# Shaping a nanobody against ThiS

The nanobody covers a patch of strands and adjoining loops on the thiamine biosynthesis protein ThiS from Cyanobacteriota. On this surface, nonpolar valines and isoleucines lie among acidic glutamates and a histidine.

Target sequence: MVDDRQHHGDNLSPTSIEAEFSIPSPQLVPSVVEVSPRPDRVELQVNGEAHTCLPQTTLPQLLVQMGLNPRLLAVEYNGEILHRQFWDETEIKPHDRLEIVTIVGGG

Starting nanobody: DVQLVESGGGLVQPGGSLRLSCAASESISSYKSMAWYRQGPGEQRELVAVIFDGGGPIYADSVKGRFTISRDNAKNMVYLLMSNLRPEDTAVYYCNRRISGPWGQGTQVTVSS

A model of the two together, with the target as the first chain:
Amino acid sequence: MVDDRQHHGDNLSPTSIEAEFSIPSPQLVPSVVEVSPRPDRVELQVNGEAHTCLPQTTLPQLLVQMGLNPRLLAVEYNGEILHRQFWDETEIKPHDRLEIVTIVGGG
Amino acid sequence: DVQLVESGGGLVQPGGSLRLSCAASESISSYKSMAWYRQGPGEQRELVAVIFDGGGPIYADSVKGRFTISRDNAKNMVYLLMSNLRPEDTAVYYCNRRISGPWGQGTQVTVSS
């Protein structure tokens, strides 16, 4: 019983490619589109919890995405408190660790 | 591991002054920042002041103009000079170079008439 339909031609489908590949082969194709985790996402920790952001996200942008008011905060960036004058130039990198605390305010 | 020991707290009347001290067991000259925090009864620990190596200090709005943070690298000391104290300044005060801890025992400040 041959799947090869080379020379007869009439009622045998040629091995050449053809419709069988269209149908049986695709079991693997859909997985290619929903491929592994997207390399364009940055993972970090904030106050011990996992977060993600887009590449090239700066610290102020991250704080706004989290719904935080930057004026009321101090930020420890990878083990050191980061002065506000450096916030705009601080791009979030993979595996960064942030600790965020409110500044004691009048109220 | 560095050890940080807070001292200088006490009972003081409103309008009074205290100077808190934070003694480090090793050189602090390499630390980019040192900070004072406080925690009142039933409250979360909050930042009061930060001093940077080579940078100007940052203060919480509630203490600006009344508190002064300073550091003396030669003595491995960080200070918080508190003046015009108010009852709402009552708290345990902690020093640390990190927000994440670990934390020492702190020093109690009580402002009461």

All structures and binding effects here are model predictions, and experiments might show something different. Residues are numbered sequentially along each chain, with no antibody numbering scheme. Each mutant is made from the best design so far and compared with it, and its mutations are dropped unless said to be kept.

## CDR1 and CDR2 along the target's E80–H83 loop

What does F52L do to the binder's CDR2, where F52 rests against target I81 and H83?

Result: The mutation is predicted to weaken binding. The mutant has no reliable placement on the target, but leucine probably covers this loop less well than a broad, flat ring.

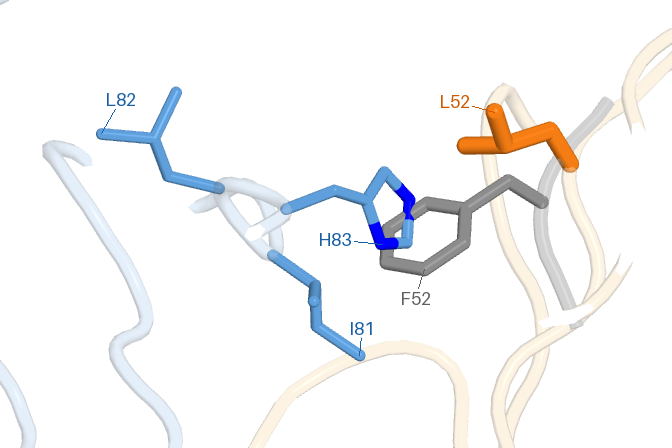
F52L near target I81, L82 and H83, with the old side chain in gray, the new one in orange and target residues in blue. These views use one predicted model apiece and draw its polar contacts as dashes; the discussion ignores those that don't recur across predictions.

Binder K32, in CDR1, lies against target E80. How does K32L fare?

Result: Leucine is expected to reduce affinity. Its contacts are uncertain, though losing a positive charge beside an acidic residue is a plausible cost.

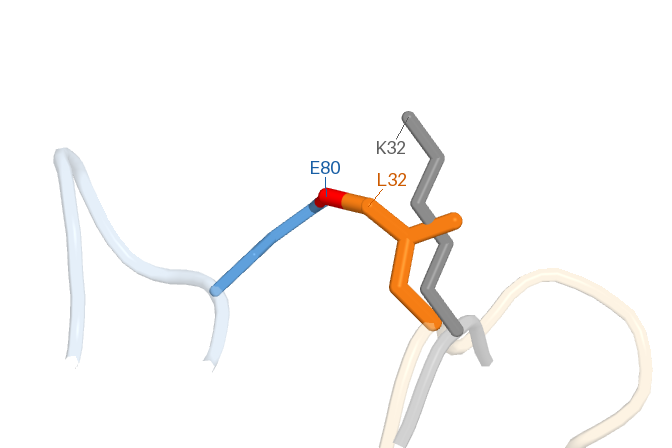
K32L beside target E80.

What about F52T+I58L, which replaces the binder's ring on target I81 and H83 along with a CDR2 isoleucine that has no steady target contact?

Result: The pair is predicted to destabilize the complex, and no clear binding arrangement emerges. Loss of the ring would fit the F52L outcome, but I58L may contribute too.

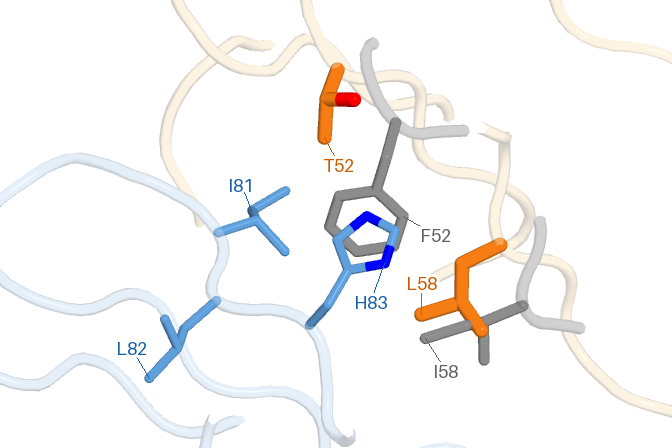
F52T+I58L with target I81, L82 and H83.

## CDR3 and CDR2 around target E76 and H83

Binder G56 only grazes target H83, while R98, in CDR3, forms a salt bridge with target E76 and a hydrogen bond to the backbone of target G79. What follows from G56T+R98N?

Result: This combination is expected to hurt binding, and its position on the target is unresolved. Asparagine lacks arginine's charge and reach, and threonine restricts the backbone more than glycine, so either could be responsible.

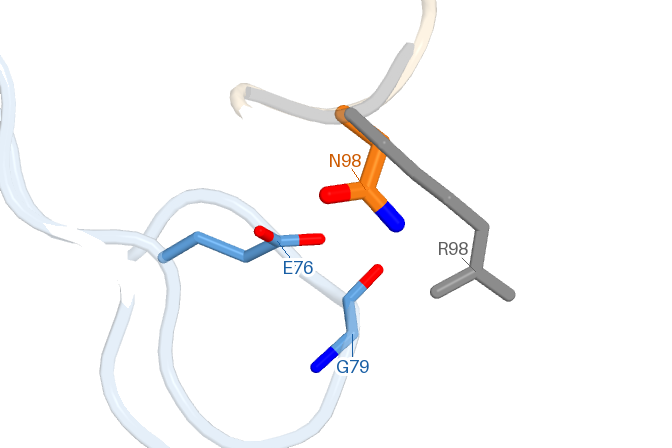
R98N laid onto the earlier design's pose, near target E76 and G79.

Binder I99 nestles among target V75, E76, I81, E99 and V101. Its neighbor S100 touches target E99 and hydrogen-bonds to target E76 through both backbone and side chain. What does I99W+S100R do?

Result: It is predicted to weaken binding. The new contacts cannot be assigned with confidence, but two much larger side chains may crowd a closely fitted site.

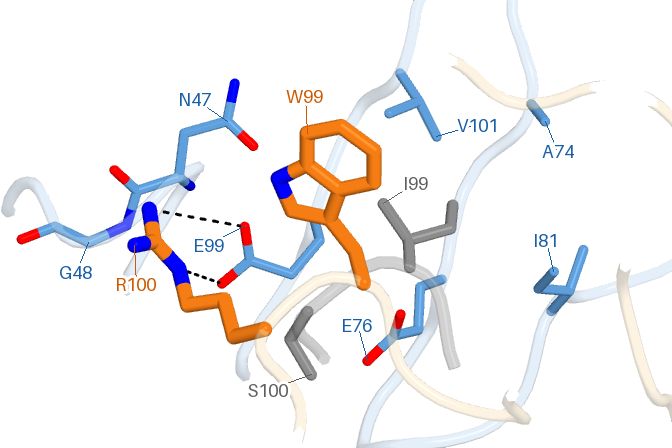
I99W+S100R among target residues including E76, I81, E99 and V101.

## CDR1 beside target E80 and I81

How does S33A play out, given that binder S33 only brushes target I81?

Result: S33A is predicted to strengthen binding and is kept in the best design so far. Alanine now sits against target I81. Removing the hydroxyl probably gives that nonpolar side chain a better-matched neighbor without adding bulk.

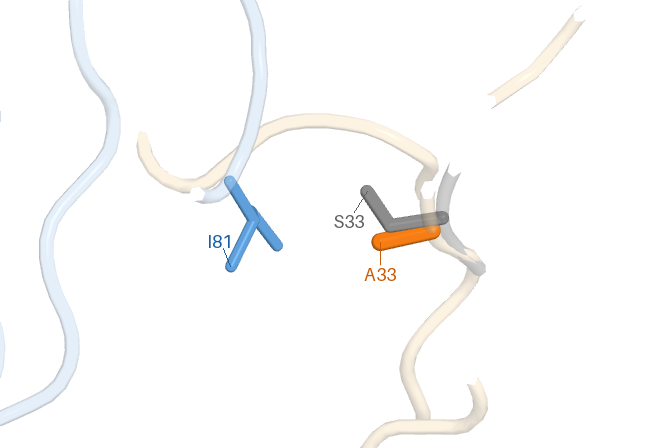
S33A next to target I81.

With A33 in place, binder K32 still contacts target E80. What is the effect of K32I?

Result: The change is expected to reduce affinity. Isoleucine keeps the contact with target E80, so the cost may lie in the missing positive charge, as with K32L.

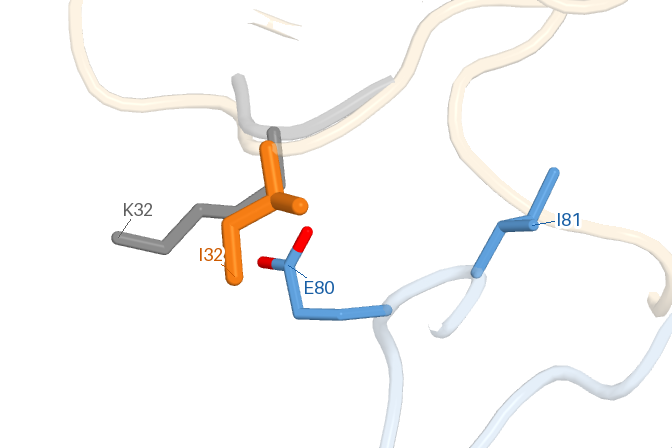
K32I with target E80 and I81.

## The CDRs across the target's strands and loops

In the design carrying A33, binder R98 leans on target E76, and binder G56 makes only glancing contact with target H83. What does G56Q+R98N bring?

Result: The mutant is predicted to weaken binding greatly and has no dependable pose. Both mutants containing R98N lose ground, which suggests a role for arginine, but both also replace the glycine.

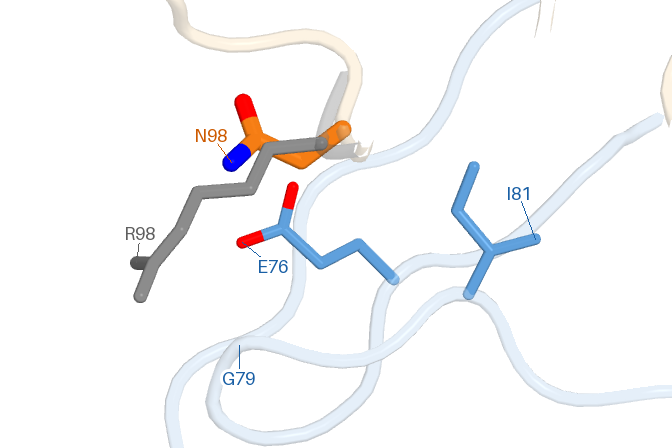
R98N overlaid on the earlier design's pose, with target E76, G79 and I81.

What happens with R98F+S100P, where binder R98 lies against target E76 and binder S100 hydrogen-bonds to that glutamate while touching target E99?

Result: Together they are predicted to destabilize the complex severely, leaving its geometry uncertain. Proline has neither serine's hydroxyl nor a backbone NH to donate a hydrogen bond, and phenylalanine may be a poor partner for glutamate.

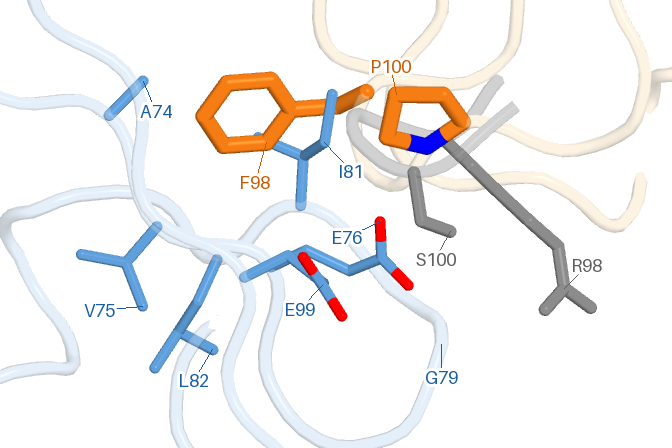
R98F+S100P laid onto the earlier design's pose, near target residues including E76, G79 and E99.

Binder A33 and F52 both meet target I81, and F52 also reaches target H83. How does A33V+F52S compare?

Result: Affinity is expected to fall sharply. No trustworthy pose shows why, but valine may crowd target I81 while serine leaves the surface under the ring uncovered.

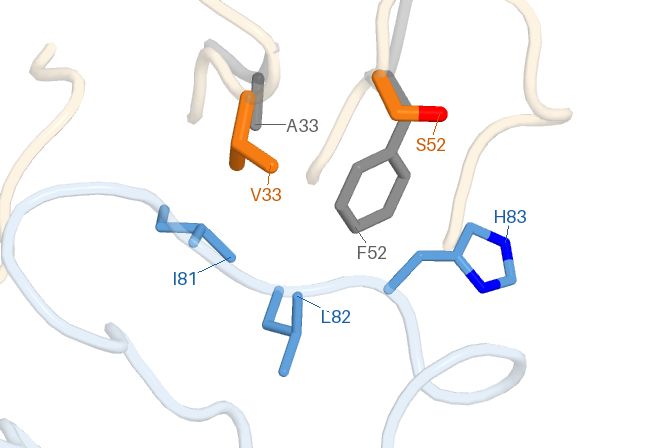
A33V+F52S placed on the earlier design's pose, with target I81, L82 and H83.

What does Y31F do at a CDR1 position that makes no consistent contact with the target?

Result: Removing this hydroxyl is expected to hurt binding. Phenylalanine makes no steady contact either, so the contacts do not explain the outcome.

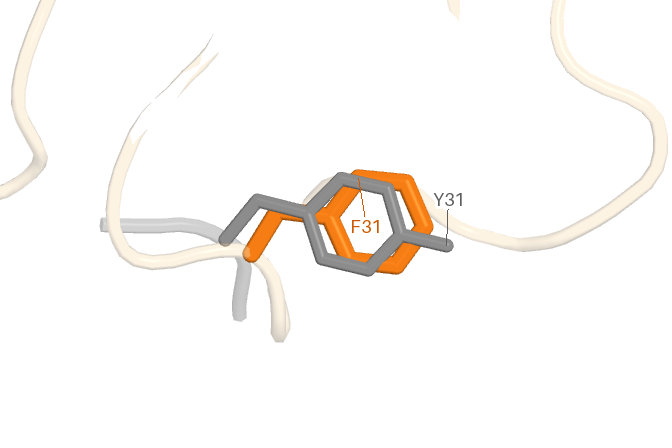
Y31F, with no target residue close enough to be drawn.

Binder I58 skims target I103. Binder I99 now contacts target A74, V75, E76, I81, E99 and V101, and its backbone hydrogen-bonds to E76. What comes of I58N+I99V?

Result: The pair is predicted to weaken binding substantially, with no settled placement. Valine, one carbon smaller, may underfill the site at position 99, although the effect of I58N cannot be separated out.

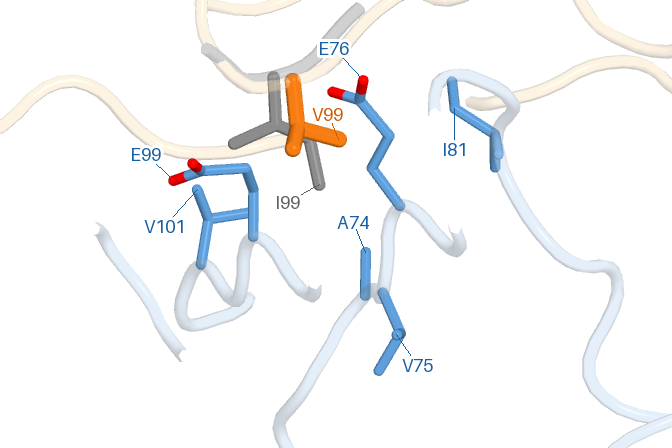
I99V amid target A74, V75, E76, I81, E99 and V101.

In CDR3, R97 forms a salt bridge with target E80, and R98 rests on target E76. What is the outcome of R97S+R98I?

Result: These mutations are expected to reduce affinity markedly. The new contacts are unclear, but removing two positive charges probably costs attraction to the target's glutamates.

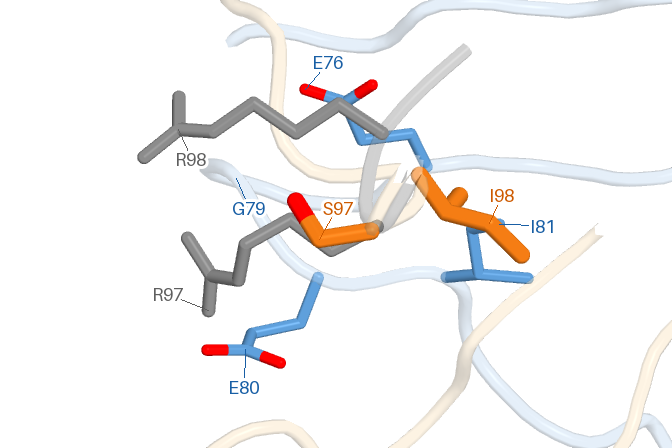
R97S+R98I laid onto the earlier design's pose, with target E76, G79, E80 and I81.

And R97L+R98Y, which puts leucine and tyrosine in place of the same arginines facing target E80 and E76?

Result: This too is expected to hurt binding badly, and the mutant cannot be placed reliably. Larger replacements do not rescue the loss, which suggests that bulk is no substitute for charge here.

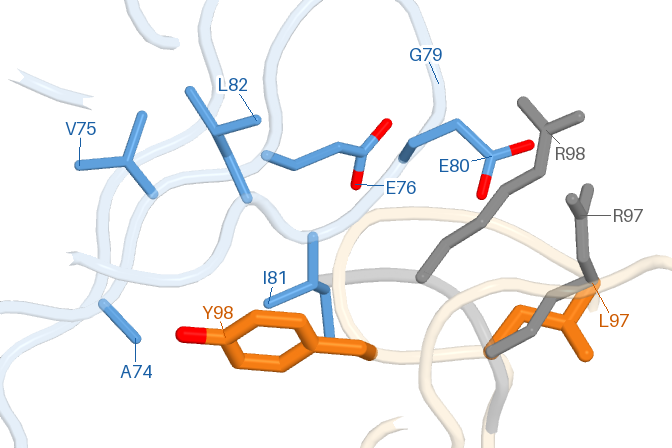
R97L+R98Y overlaid on the earlier design's pose, near target residues including E76, G79 and E80.

## Contacts at target E80 and I103

Binder K32 touches target E80, while binder I58 just reaches target I103. What does K32I+I58E do?

Result: The pair is predicted to strengthen binding greatly, and both mutations join S33A in the best design so far. Binder I32 stays against target E80, and binder E58 gains a hydrogen bond to target H83. In the binder's framework, R38 now meets target V104 and E46 meets target T102 and V104, while L47 loses its contact with target V101.

Because K32I alone is unfavorable in the same background, the gain probably comes from I58E. Its carboxylate suits a histidine partner and may help seat the framework against the target. I58E is not tested alone, so whether it needs I32 is unknown.

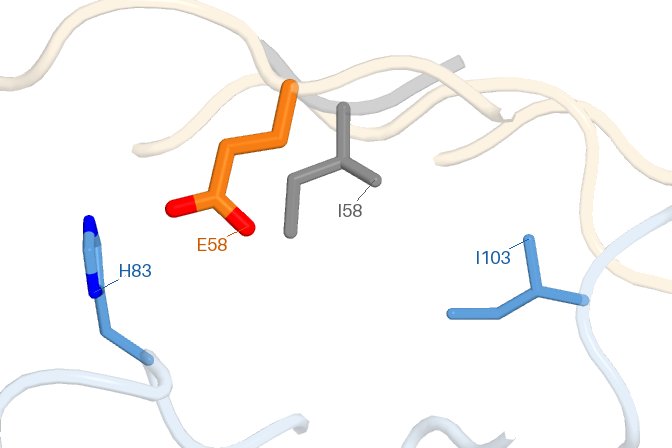
I58E with target H83 and I103.

## The nonpolar patch around target I81

In this updated design, binder A33 still sits against target I81. What does A33V do by itself?

Result: Valine is predicted to destabilize the complex strongly. No firm pose is available, but since alanine does better than both serine and valine, the position seems to suit a side chain that is nonpolar and very small.

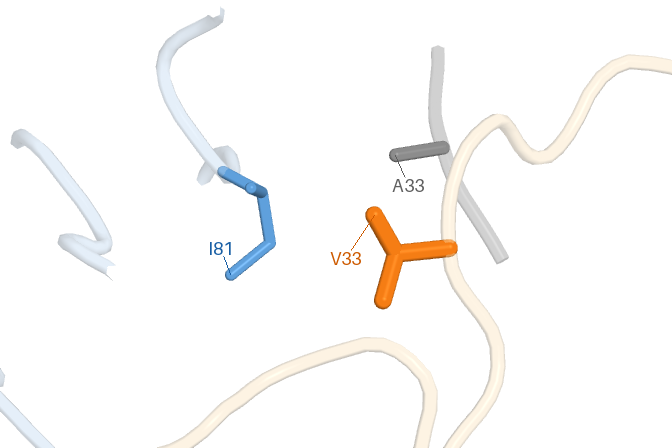
A33V beside target I81.

What about A33M+F52A, which enlarges the binder's alanine on target I81 and trims away the ring now spanning target I81, L82 and H83?

Result: The exchange is expected to reduce affinity steeply, and the bound arrangement is in doubt. Crowding at position 33 and loss of the ring at 52 would each fit the earlier mutants.

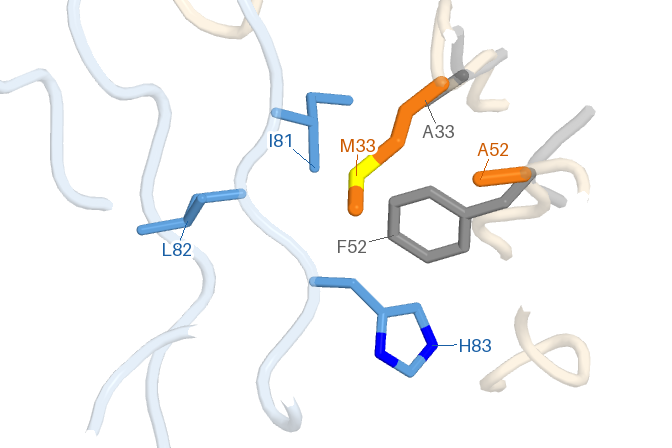
A33M+F52A with target I81, L82 and H83.

Binder I99 remains surrounded by target A74, V75, E76, I81, E99 and V101, with its backbone hydrogen bond to E76. How does I99R fare?

Result: Arginine is predicted to weaken binding by a wide margin, and its contacts cannot be resolved. Despite the nearby glutamates, much of this site is nonpolar and probably accommodates a long, charged side chain poorly.

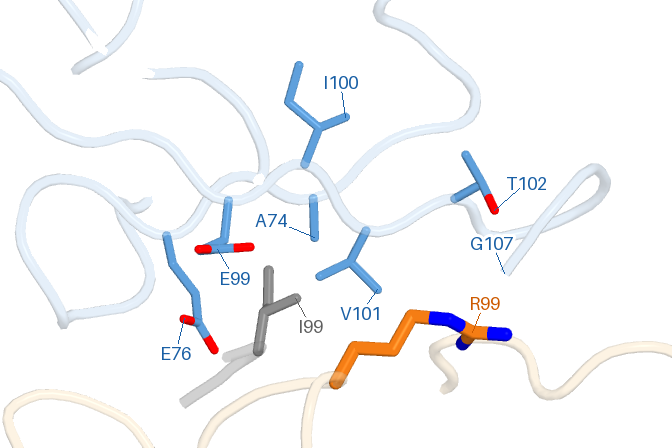
I99R near target residues including A74, E76, E99 and V101.

## The whole interface

The best design overall carries K32I+S33A+I58E. It is predicted to bind far more strongly than the starting nanobody, and its interface is modelled with confidence.

Final sequence: DVQLVESGGGLVQPGGSLRLSCAASESISSYIAMAWYRQGPGEQRELVAVIFDGGGPEYADSVKGRFTISRDNAKNMVYLLMSNLRPEDTAVYYCNRRISGPWGQGTQVTVSS

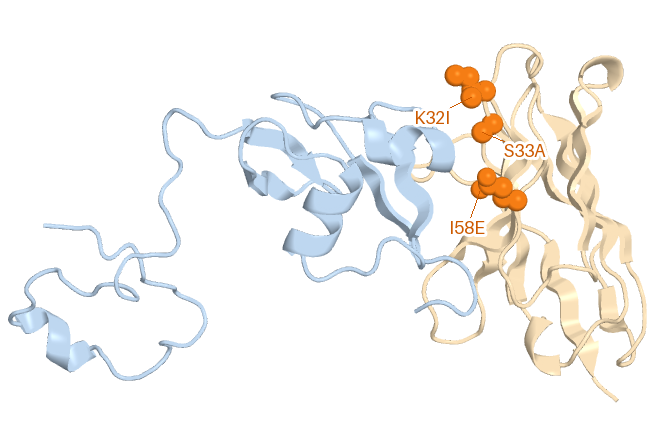
The final complex, with the target in pale blue, the binder in pale orange and the side chains that differ from the start as orange spheres.

The predictions favor a closely fitted nonpolar center around target I81. The binder supplies a small alanine at 33, an aromatic ring at 52 and isoleucine at 99, with V50 alongside.

Around that center they favor matched polar partners: binder E58 for target H83, binder R97 and R98 for target E80, E76 and the G79 backbone, and binder S100 for hydrogen bonds to target E76. Support for these comes from modelled contacts and paired mutations. The binder's framework residues R38, E46, L47 and A60 cover target T102 to V104, with backbone hydrogen bonds from L47, though no mutant tests them.

The predictions argue against enlarging binder position 33, removing the ring at 52, resizing or charging 99, stripping the CDR3 arginines, or placing proline or arginine at 100. They also favor keeping Y31, and give no support to a nonpolar residue at 32 as a change on its own.